The site on this small CPxCG-related zinc finger protein poses a problem of mixed chemistry. Its strands display aliphatic side chains beside acidic ones, and an adjoining loop mixes charged and greasy residues, so an antibody has to cover hydrophobic surface while accommodating the polar groups around it.

Target sequence: MNDCDECRDIVQGQAGAQGHARLISLGDVRSLAVVKGRARQEAFVCSTCAAEWDYIHATRGERAGWFRQ

Starting antibody Fv: VH: EVQLVQSGAEVKKPGASVKVSCKASGYTFTDRLMHWVRQAPGQGLEWIGGIQIDENFAFYRRKFQGRVTMTADTSTSTVYMELSSLRSEDTAVYYCARSFGIRSPFAYWGQGTLVTVSS VL: DVQVTQSPSSLSASVGDRVTITCRSSESVIGLLGTNVLSWYLHKPGKAPQLLIYEASNRLSGVPDRFSGSGSGTDFTLTISSLQPEDFATYYCQQYLSRPYTFGQGTKVEIK

Predicted structure:
Amino acid sequence: MNDCDECRDIVQGQAGAQGHARLISLGDVRSLAVVKGRARQEAFVCSTCAAEWDYIHATRGERAGWFRQ
Amino acid sequence: EVQLVQSGAEVKKPGASVKVSCKASGYTFTDRLMHWVRQAPGQGLEWIGGIQIDENFAFYRRKFQGRVTMTADTSTSTVYMELSSLRSEDTAVYYCARSFGIRSPFAYWGQGTLVTVSS
Amino acid sequence: DVQVTQSPSSLSASVGDRVTITCRSSESVIGLLGTNVLSWYLHKPGKAPQLLIYEASNRLSGVPDRFSGSGSGTDFTLTISSLQPEDFATYYCQQYLSRPYTFGQGTKVEIK
């Protein structure tokens, strides 16, 4: 595991959980197809350890918050 | 119409460096990501890396880490890929390709730039 | 790294033939929200690769409907229902879910 301590501390799968300052947003995960009702999904990379993260901007459900890619 | 126009063919000796440009024109979407893909003679397509232009953040396939640098000039809508310490196996056609977001397909491609590395 | 393997490596066909190409990834390419993150490209020498199919089954606008994609998870198929003269090319599948993004080794479709 090459994740830095800040990445290891991220609470996964919880809406509204905090990331950390060294996560760089790469922008949204996008489909060329129109997908109604799909939660906004944003991809990140940690500038310290290169770990890849997604954040799902859902307001509820099991697929919200941070997920290690 | 989005177009990607690449710089012309290059002939290099082993140990040299090459810098290929890719200029985007026409309407551009959000999430300005540019990827580089190459094809060596008789081989398939190989992803080299990409750059998130707005953050000026580049990410590379491990085998190229330390030899490749990707940069962007947002004022001219141009991305550059520099590959150093060239070897004969780096002979390939190099393509830039645009995606419109993370985990988006590569919908627009440049015309390709032949880089030949020979002694 | 996710390995992507195509079958066959080459095939010979005539105009009008139905052509099937398969693609297998070493790991599932289903993203967090249920999308198969796999595409198909057509590539001719001296030309840029051309996107045909994205997310396994979605045809890019302007791609003829003789091209179709199917499959889920690890097993995918590109079908050309009636091969045309302009379809003689090399076809690549690509997973673009996780870095490094990887292409299959290609399938060359040649005139019989």
């Amino acid at each position: 595991m090459n994740d830095c301590d800040e990445c290891r501390d991220i609470v996964q799968g919880q809406a509204g959980a905090q990331g950390h300052a060294r996560l760089i947003s790469l922008g949204d995960v996008r489909s060329l197809a129109v997908v109604k009702g799909r939660a906004r999904q944003e991809a990140f990379v940690c500038s310290t350890c290169a770990a890849e993260w997604d954040y799902i901007h859902a307001t509820r459900g099991e697929r919200a918050g941070w997920f290690r890619q | 119409e989005v177009q990607l126009v690449q710089s012309g063919a290059e002939v290099k000796k082993p140990g040299a460096s090459v810098k290929v440009s890719c200029k985007a024109s026409g309407y551009t979407f959000t999430d300005r990501l540019m990827h580089w893909v190459r094809q060596a003679p008789g081989q398939g397509l190989e992803w080299i890396g990409g750059i998130q232009i707005d953050e000026n953040f580049a990410f590379y396939r491990r085998k190229f880490q330390g030899r490749v640098t990707m940069t962007a000039d947002t004022s001219t809508s141009t991305v550059y890929m520099e590959l150093s310490s060239l070897r004969s196996e780096d002979t390939a056609v190099y393509y830039c390709a645009r995606s419109f977001g993370i985990r988006s397909p590569f919908a627009y491609w440049g015309q390709g730039t032949l880089v030949t590395v020979s002694s | 790294d996710v390995q992507v393997t195509q079958s066959p490596s080459s095939l010979s066909a005539s105009v009008g033939d139905r052509v099937t190409i398969t693609c297998r990834s070493s790991e599932s390419v289903i993203g967090l929200l249920g999308t198969n993150v796999l595409s198909w490209y057509l590539h001719k020498p001296g030309k840029a690769p051309q996107l045909l199919i994205y997310e396994a089954s979605n045809r890019l606008s302007g791609v003829p409907d003789r091209f179709s994609g199917s499959g889920s998870g690890t097993d995918f198929t590109l079908t050309i229902s009636s091969l045309q003269p302009e379809d003689f090319a090399t076809y690549y599948c690509q997973q673009y879910l996780s870095r490094p993004y990887t292409f299959g080794q290609g399938t060359k479709v040649e005139i019989k």

Numbering runs sequentially along each chain. Antibody residues are marked heavy or light, and the rest belong to the target. The structures are computed, and every effect on binding is a judgment of a modelled interface rather than a measurement.

At the start, heavy Q52, E55 and F57 in CDR-H2 cover target I24, L26 and V45. In CDR-H3, heavy I102 lies against target L26, V29 and A43, while heavy R103 pairs with target D54. The light chain reaches target S31 to A33 in the loop and E52, I56 and F67 on the strands. Each mutant is built on the best design so far, the incumbent, and compared with it.

The first mutant combines heavy D31E and heavy F57Y, and its predicted affinity is essentially unaltered. In CDR-H1, the aspartate's salt bridge to target R30 dwindles to a glancing contact, and light Y54 loses its hydrogen bond to the backbone of target A33. The new tyrosine covers target I24, L26 and V45 as the phenylalanine does. Neither polar link seems essential, and the start remains the incumbent.

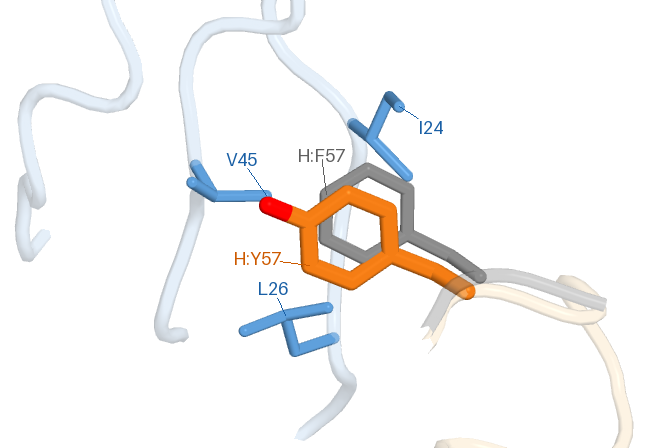
Heavy F57Y, with the old side chain in gray, the new one in orange, and target I24, L26 and V45 in blue. Each close-up shows one of several predicted models, with close polar atoms joined by dashes; a bond that most other predictions lack is treated as absent in the text.

With heavy Q52V and heavy F100Y, the modelled interface is likely on a par with the incumbent's. Valine takes over the glutamine's contact with target L26, and the tyrosine in CDR-H3 settles against target L32, which the phenylalanine only grazes. Heavy R32 gains contacts with target S25 and L26, but heavy I102 loses its main-chain hydrogen bonds to target D28 and R30. Gains and losses may cancel, and neither edit is kept.

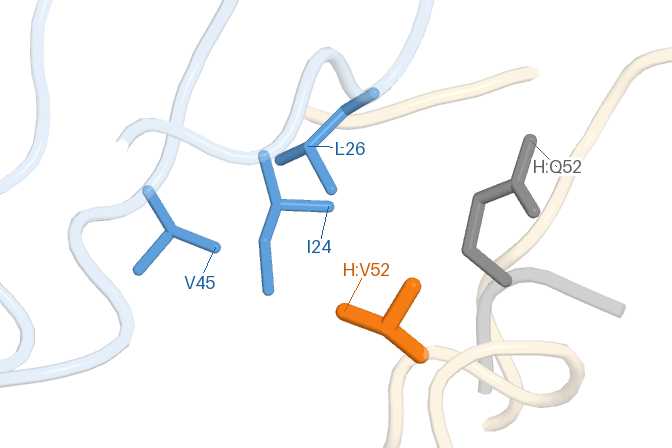
Heavy Q52V beside target I24, L26 and V45.

Light R99F, placed in the incumbent, shifts predicted binding favorably. This CDR-L3 arginine forms a salt bridge with target E52. Phenylalanine gives up the charge pair but still lies against E52, hydrogen bonds to it through its own backbone and reaches target L26. Heavy F57 also picks up target S47, although two hydrogen bonds to the target loop go. An uncharged side chain may sit more comfortably at this edge of the hydrophobic patch, and the edit is carried forward.

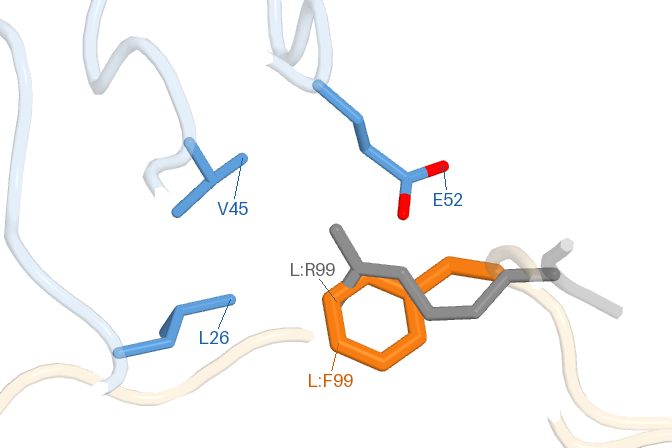
Light R99F with target L26, V45 and E52.

Heavy I102P together with light V37Y is predicted to improve binding. Proline keeps the isoleucine's contacts with target L26, V29 and A43 and adds G27 and D28, where the strand runs into the loop. Its ring may also steady CDR-H3. The tyrosine in CDR-L1 just reaches target V29 and Q41, whereas the valine has no lasting contact. Light Y54 regains its bond to target A33 as heavy S104 loses one to target R30. Both edits join the incumbent, and the credit cannot be divided.

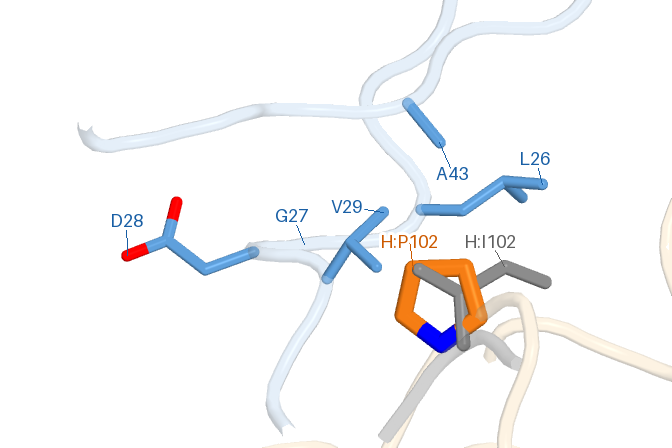
Heavy I102P with target L26, G27, D28, V29 and A43.

For heavy L33I with heavy E55D, computed affinity stays in the same class. Either aliphatic residue in CDR-H1 merely brushes target L26, and the shorter acid in CDR-H2 still rests on target I24. These conservative swaps preserve the contacts, and neither is retained.

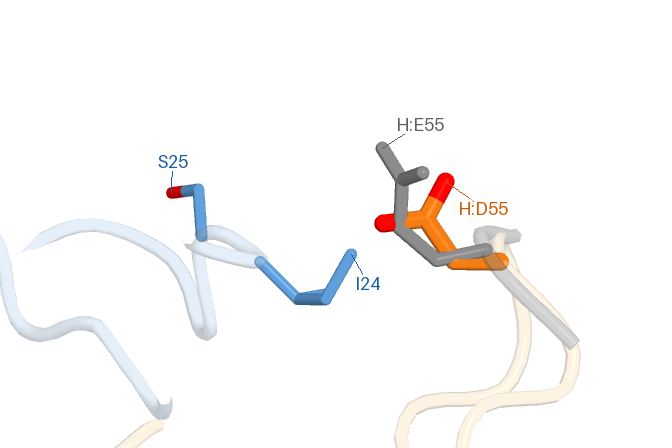
Heavy E55D near target I24 and S25.

Heavy P102L gives a modelled interface that is likely far worse than the incumbent's. Leucine holds on to target L26 and A43 but loses the proline's packing along G27, D28 and V29. It forms main-chain hydrogen bonds with target D28 and R30, which evidently do not compensate. The longer side chain may fit poorly here, or the loop may miss the proline's constraint. Proline stays.

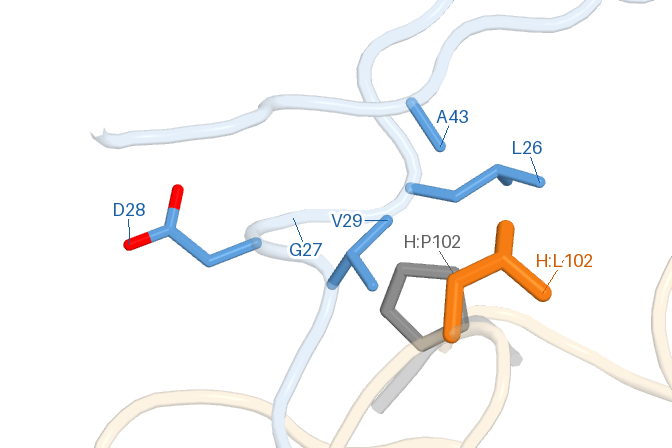
Heavy P102L with target L26 through V29 and A43.

Heavy F100Y and heavy P102V together leave predicted binding about where it is. Tyrosine lies on target L32 as the phenylalanine now does. Valine, like leucine, packs against only target L26 and A43, so the missing contacts with G27 to V29 hardly explain leucine's penalty. Compactness is a likelier requirement than the ring itself, though some compensation by the tyrosine cannot be excluded. The incumbent is unchanged.

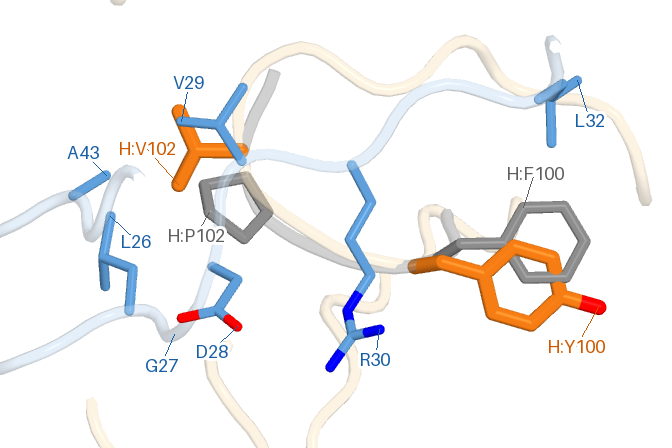
Heavy P102V and heavy F100Y with target L26 through R30, L32 and A43.

The mutant carrying heavy F57S and light F99W is predicted to weaken binding. Serine retains target I24 but lets go of V45 and S47. Tryptophan keeps target L26 and E52 and adds a hydrogen bond to the latter, yet loses the contact that light F99 now makes with target V45. Uncovering that valine from both sides is a plausible cause, but the pairing does not reveal which edit is responsible. Both are dropped.

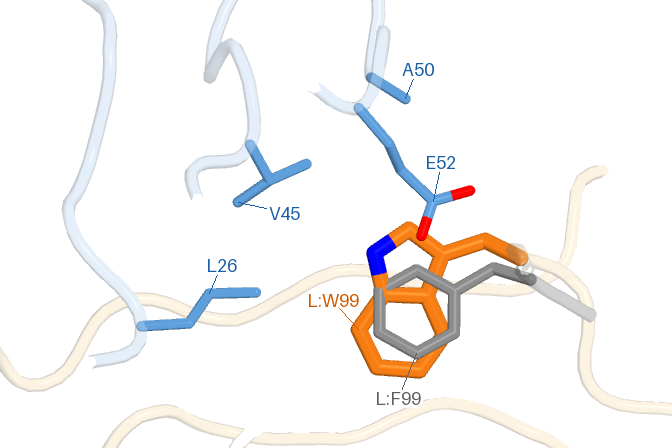
Light F99W with target L26, V45, A50 and E52.

With heavy F100M and light F99H, expected affinity is about unaltered. Methionine trades the packing on target L32 for a hydrogen bond from its backbone to target R30. Histidine loses target L26 and V45 while preserving both the packing and the backbone bond to E52. The wider reach of light F99 therefore looks dispensable, at least in this pairing. Neither edit goes forward.

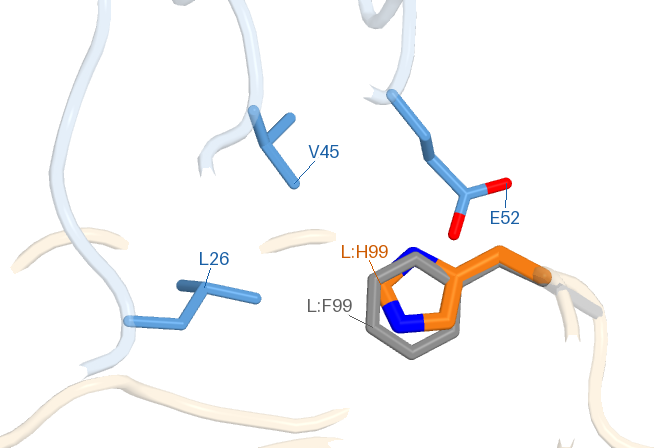
Light F99H beside target L26, V45 and E52.

Heavy Q52T plus light N58M yields a computed interface that likely matches the incumbent's. Threonine only skims target I24, S25 and L26, where glutamine lies firmly on L26. In CDR-L2, methionine is as marginal to target A33 as asparagine is. Both positions appear tolerant, and the incumbent stands.

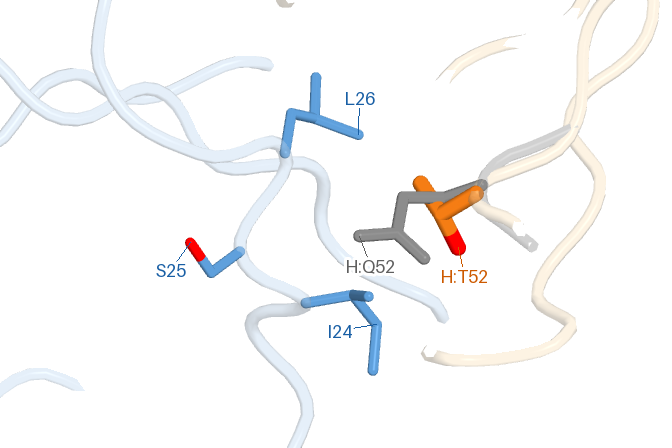
Heavy Q52T along target I24, S25 and L26.

Introducing heavy F100E and heavy A107L moves predicted binding in a favorable direction. The phenylalanine's contact with target L32 disappears and the glutamate makes no stable replacement, while neither alanine nor leucine at heavy 107 engages the target. The contacts do not explain the gain. An effect on the conformation of CDR-H3 is conceivable, and the two edits enter the incumbent as a pair.

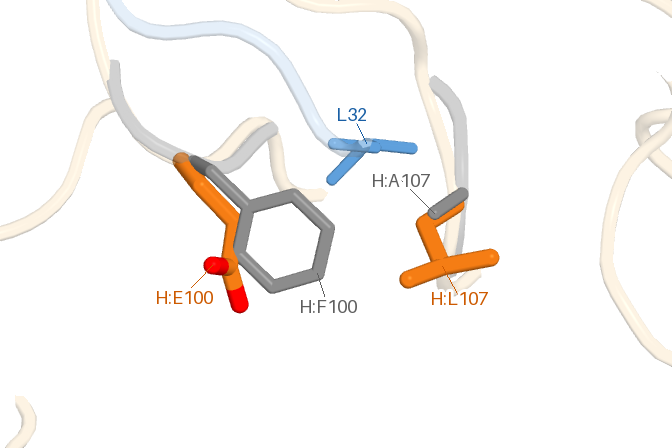
Heavy F100E and heavy A107L, shown with target L32.

Heavy E55Y with light L97N has no appreciable effect on modelled binding. Tyrosine rests on target I24 as glutamate does, suggesting that this contact does not need a charge. In CDR-L3, asparagine replaces the leucine's packing against target Q69 with backbone and side-chain hydrogen bonds. A glutamine can accept either kind of partner, and the exchange seems even. Neither edit is adopted.

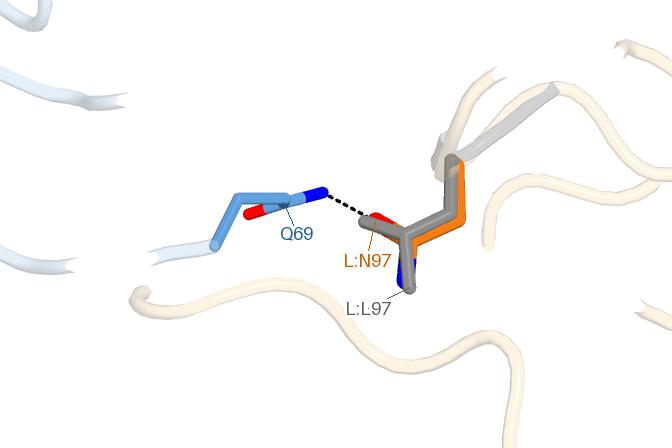
Light L97N next to target Q69.

Light L32I leaves predicted affinity in the same class. The CDR-L1 leucine spans target D54, I56 and F67, whereas isoleucine, branching closer to the backbone, holds only F67. Neighboring light L33 takes up target I56, which may make good the loss. The leucine is retained.

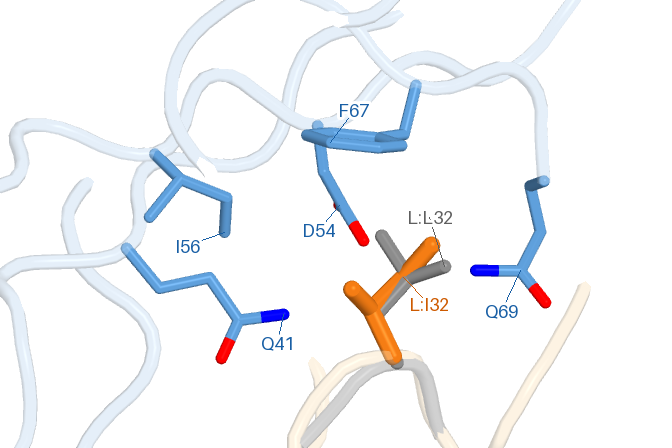
Light L32I with target Q41, D54, I56, F67 and Q69.

For heavy F57G with light E55I, the predicted interface is likely far poorer than the incumbent's. Glycine abandons target V45 and S47 and scarcely meets I24, and the isoleucine in CDR-L2 cannot make the glutamate's hydrogen bond to target S31. The losses spread: heavy E55 leaves target I24, heavy P105 leaves target L32, and light Y54 loses its bond to target A33. New contacts from heavy L33 and F59 to target L26 and V45 do not rescue the mutant. Two parts of the site are disturbed at once, so neither edit alone takes the blame, and both are discarded.

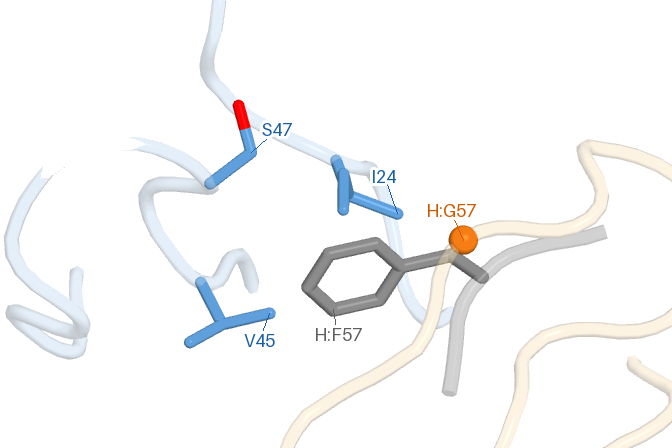
Heavy F57G with target I24, V45 and S47.

Light F99I, set into the incumbent, leaves computed binding roughly where it is. Like histidine, isoleucine gives up target L26 and V45 but keeps the packing and backbone hydrogen bond to E52. An aromatic ring thus seems unnecessary, and the earlier gain over arginine may owe more to that bond, or to removing a long charged side chain. Phenylalanine remains.

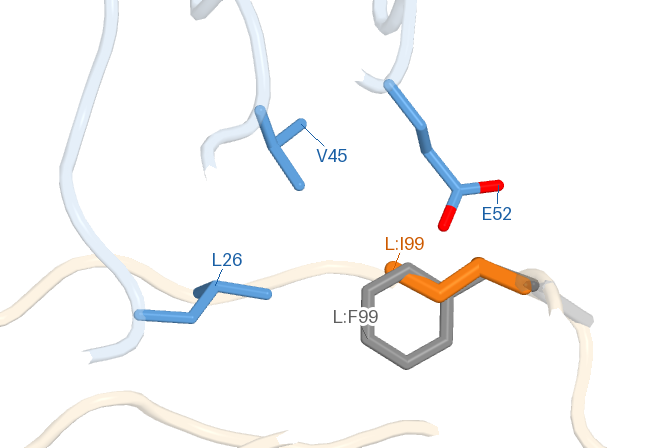
Light F99I near target L26, V45 and E52.

Heavy L33Y is expected to weaken binding. Where leucine only grazes target L26, tyrosine packs against it and hydrogen bonds to its backbone. However, heavy E55 comes off target I24 and heavy F57 off target S47. The bulkier CDR-H1 residue may win its own contacts by displacing CDR-H2, and the edit is not kept.

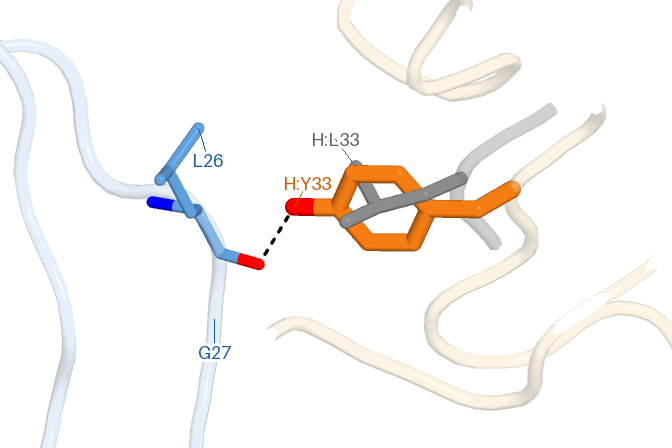
Heavy L33Y beside target L26 and G27.

The best design overall carries heavy F100E, I102P and A107L with light V37Y and R99F. Its predicted binding is far better than that of the start, and its interface is modelled with confidence.

Final sequence: VH: EVQLVQSGAEVKKPGASVKVSCKASGYTFTDRLMHWVRQAPGQGLEWIGGIQIDENFAFYRRKFQGRVTMTADTSTSTVYMELSSLRSEDTAVYYCARSEGPRSPFLYWGQGTLVTVSS VL: DVQVTQSPSSLSASVGDRVTITCRSSESVIGLLGTNYLSWYLHKPGKAPQLLIYEASNRLSGVPDRFSGSGSGTDFTLTISSLQPEDFATYYCQQYLSFPYTFGQGTKVEIK

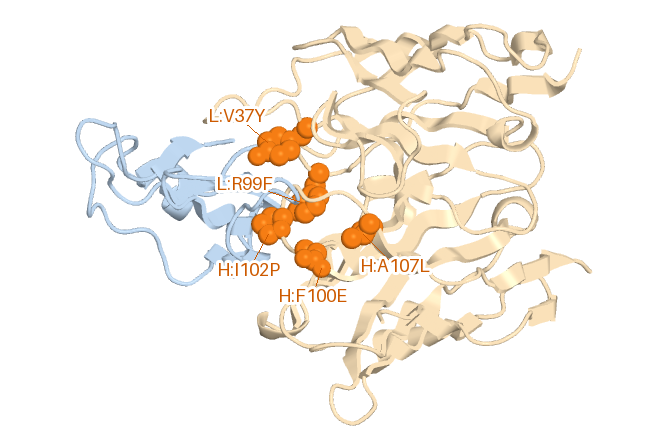
The final complex, with the target in pale blue, the antibody in pale orange and the side chains that differ from the start as orange spheres.

The predictions favor a binder that covers the hydrophobic patch of target I24, L26, A43 and V45 without crowding it. At heavy 102 they favor a compact residue, proline or perhaps valine, and strongly disfavor leucine. At heavy 57 they point to an aromatic ring over target I24 and V45, although both mutants that remove it carry a second edit. Light 99 does well with an uncharged residue that lies against target E52 and bonds to it through the backbone: phenylalanine, isoleucine and probably histidine serve, while arginine does less well and tryptophan is doubtful.

Around that core, the favored design keeps heavy R103 paired with target D54, aliphatic light L32 on target F67, heavy P105 and light Y54 on target L32, and light E55 bonded to target S31. Heavy E100 and L107 are favored together despite making no steady contact, and heavy 52 and 55 and light 97 appear to allow some variety. The changes to avoid are a bulky ring at heavy 33, a leucine at heavy 102, and stripping the ring from heavy 57, especially along with the acid at light 55. An added hydrogen bond is no assurance of better predicted binding when the packing around it gives way.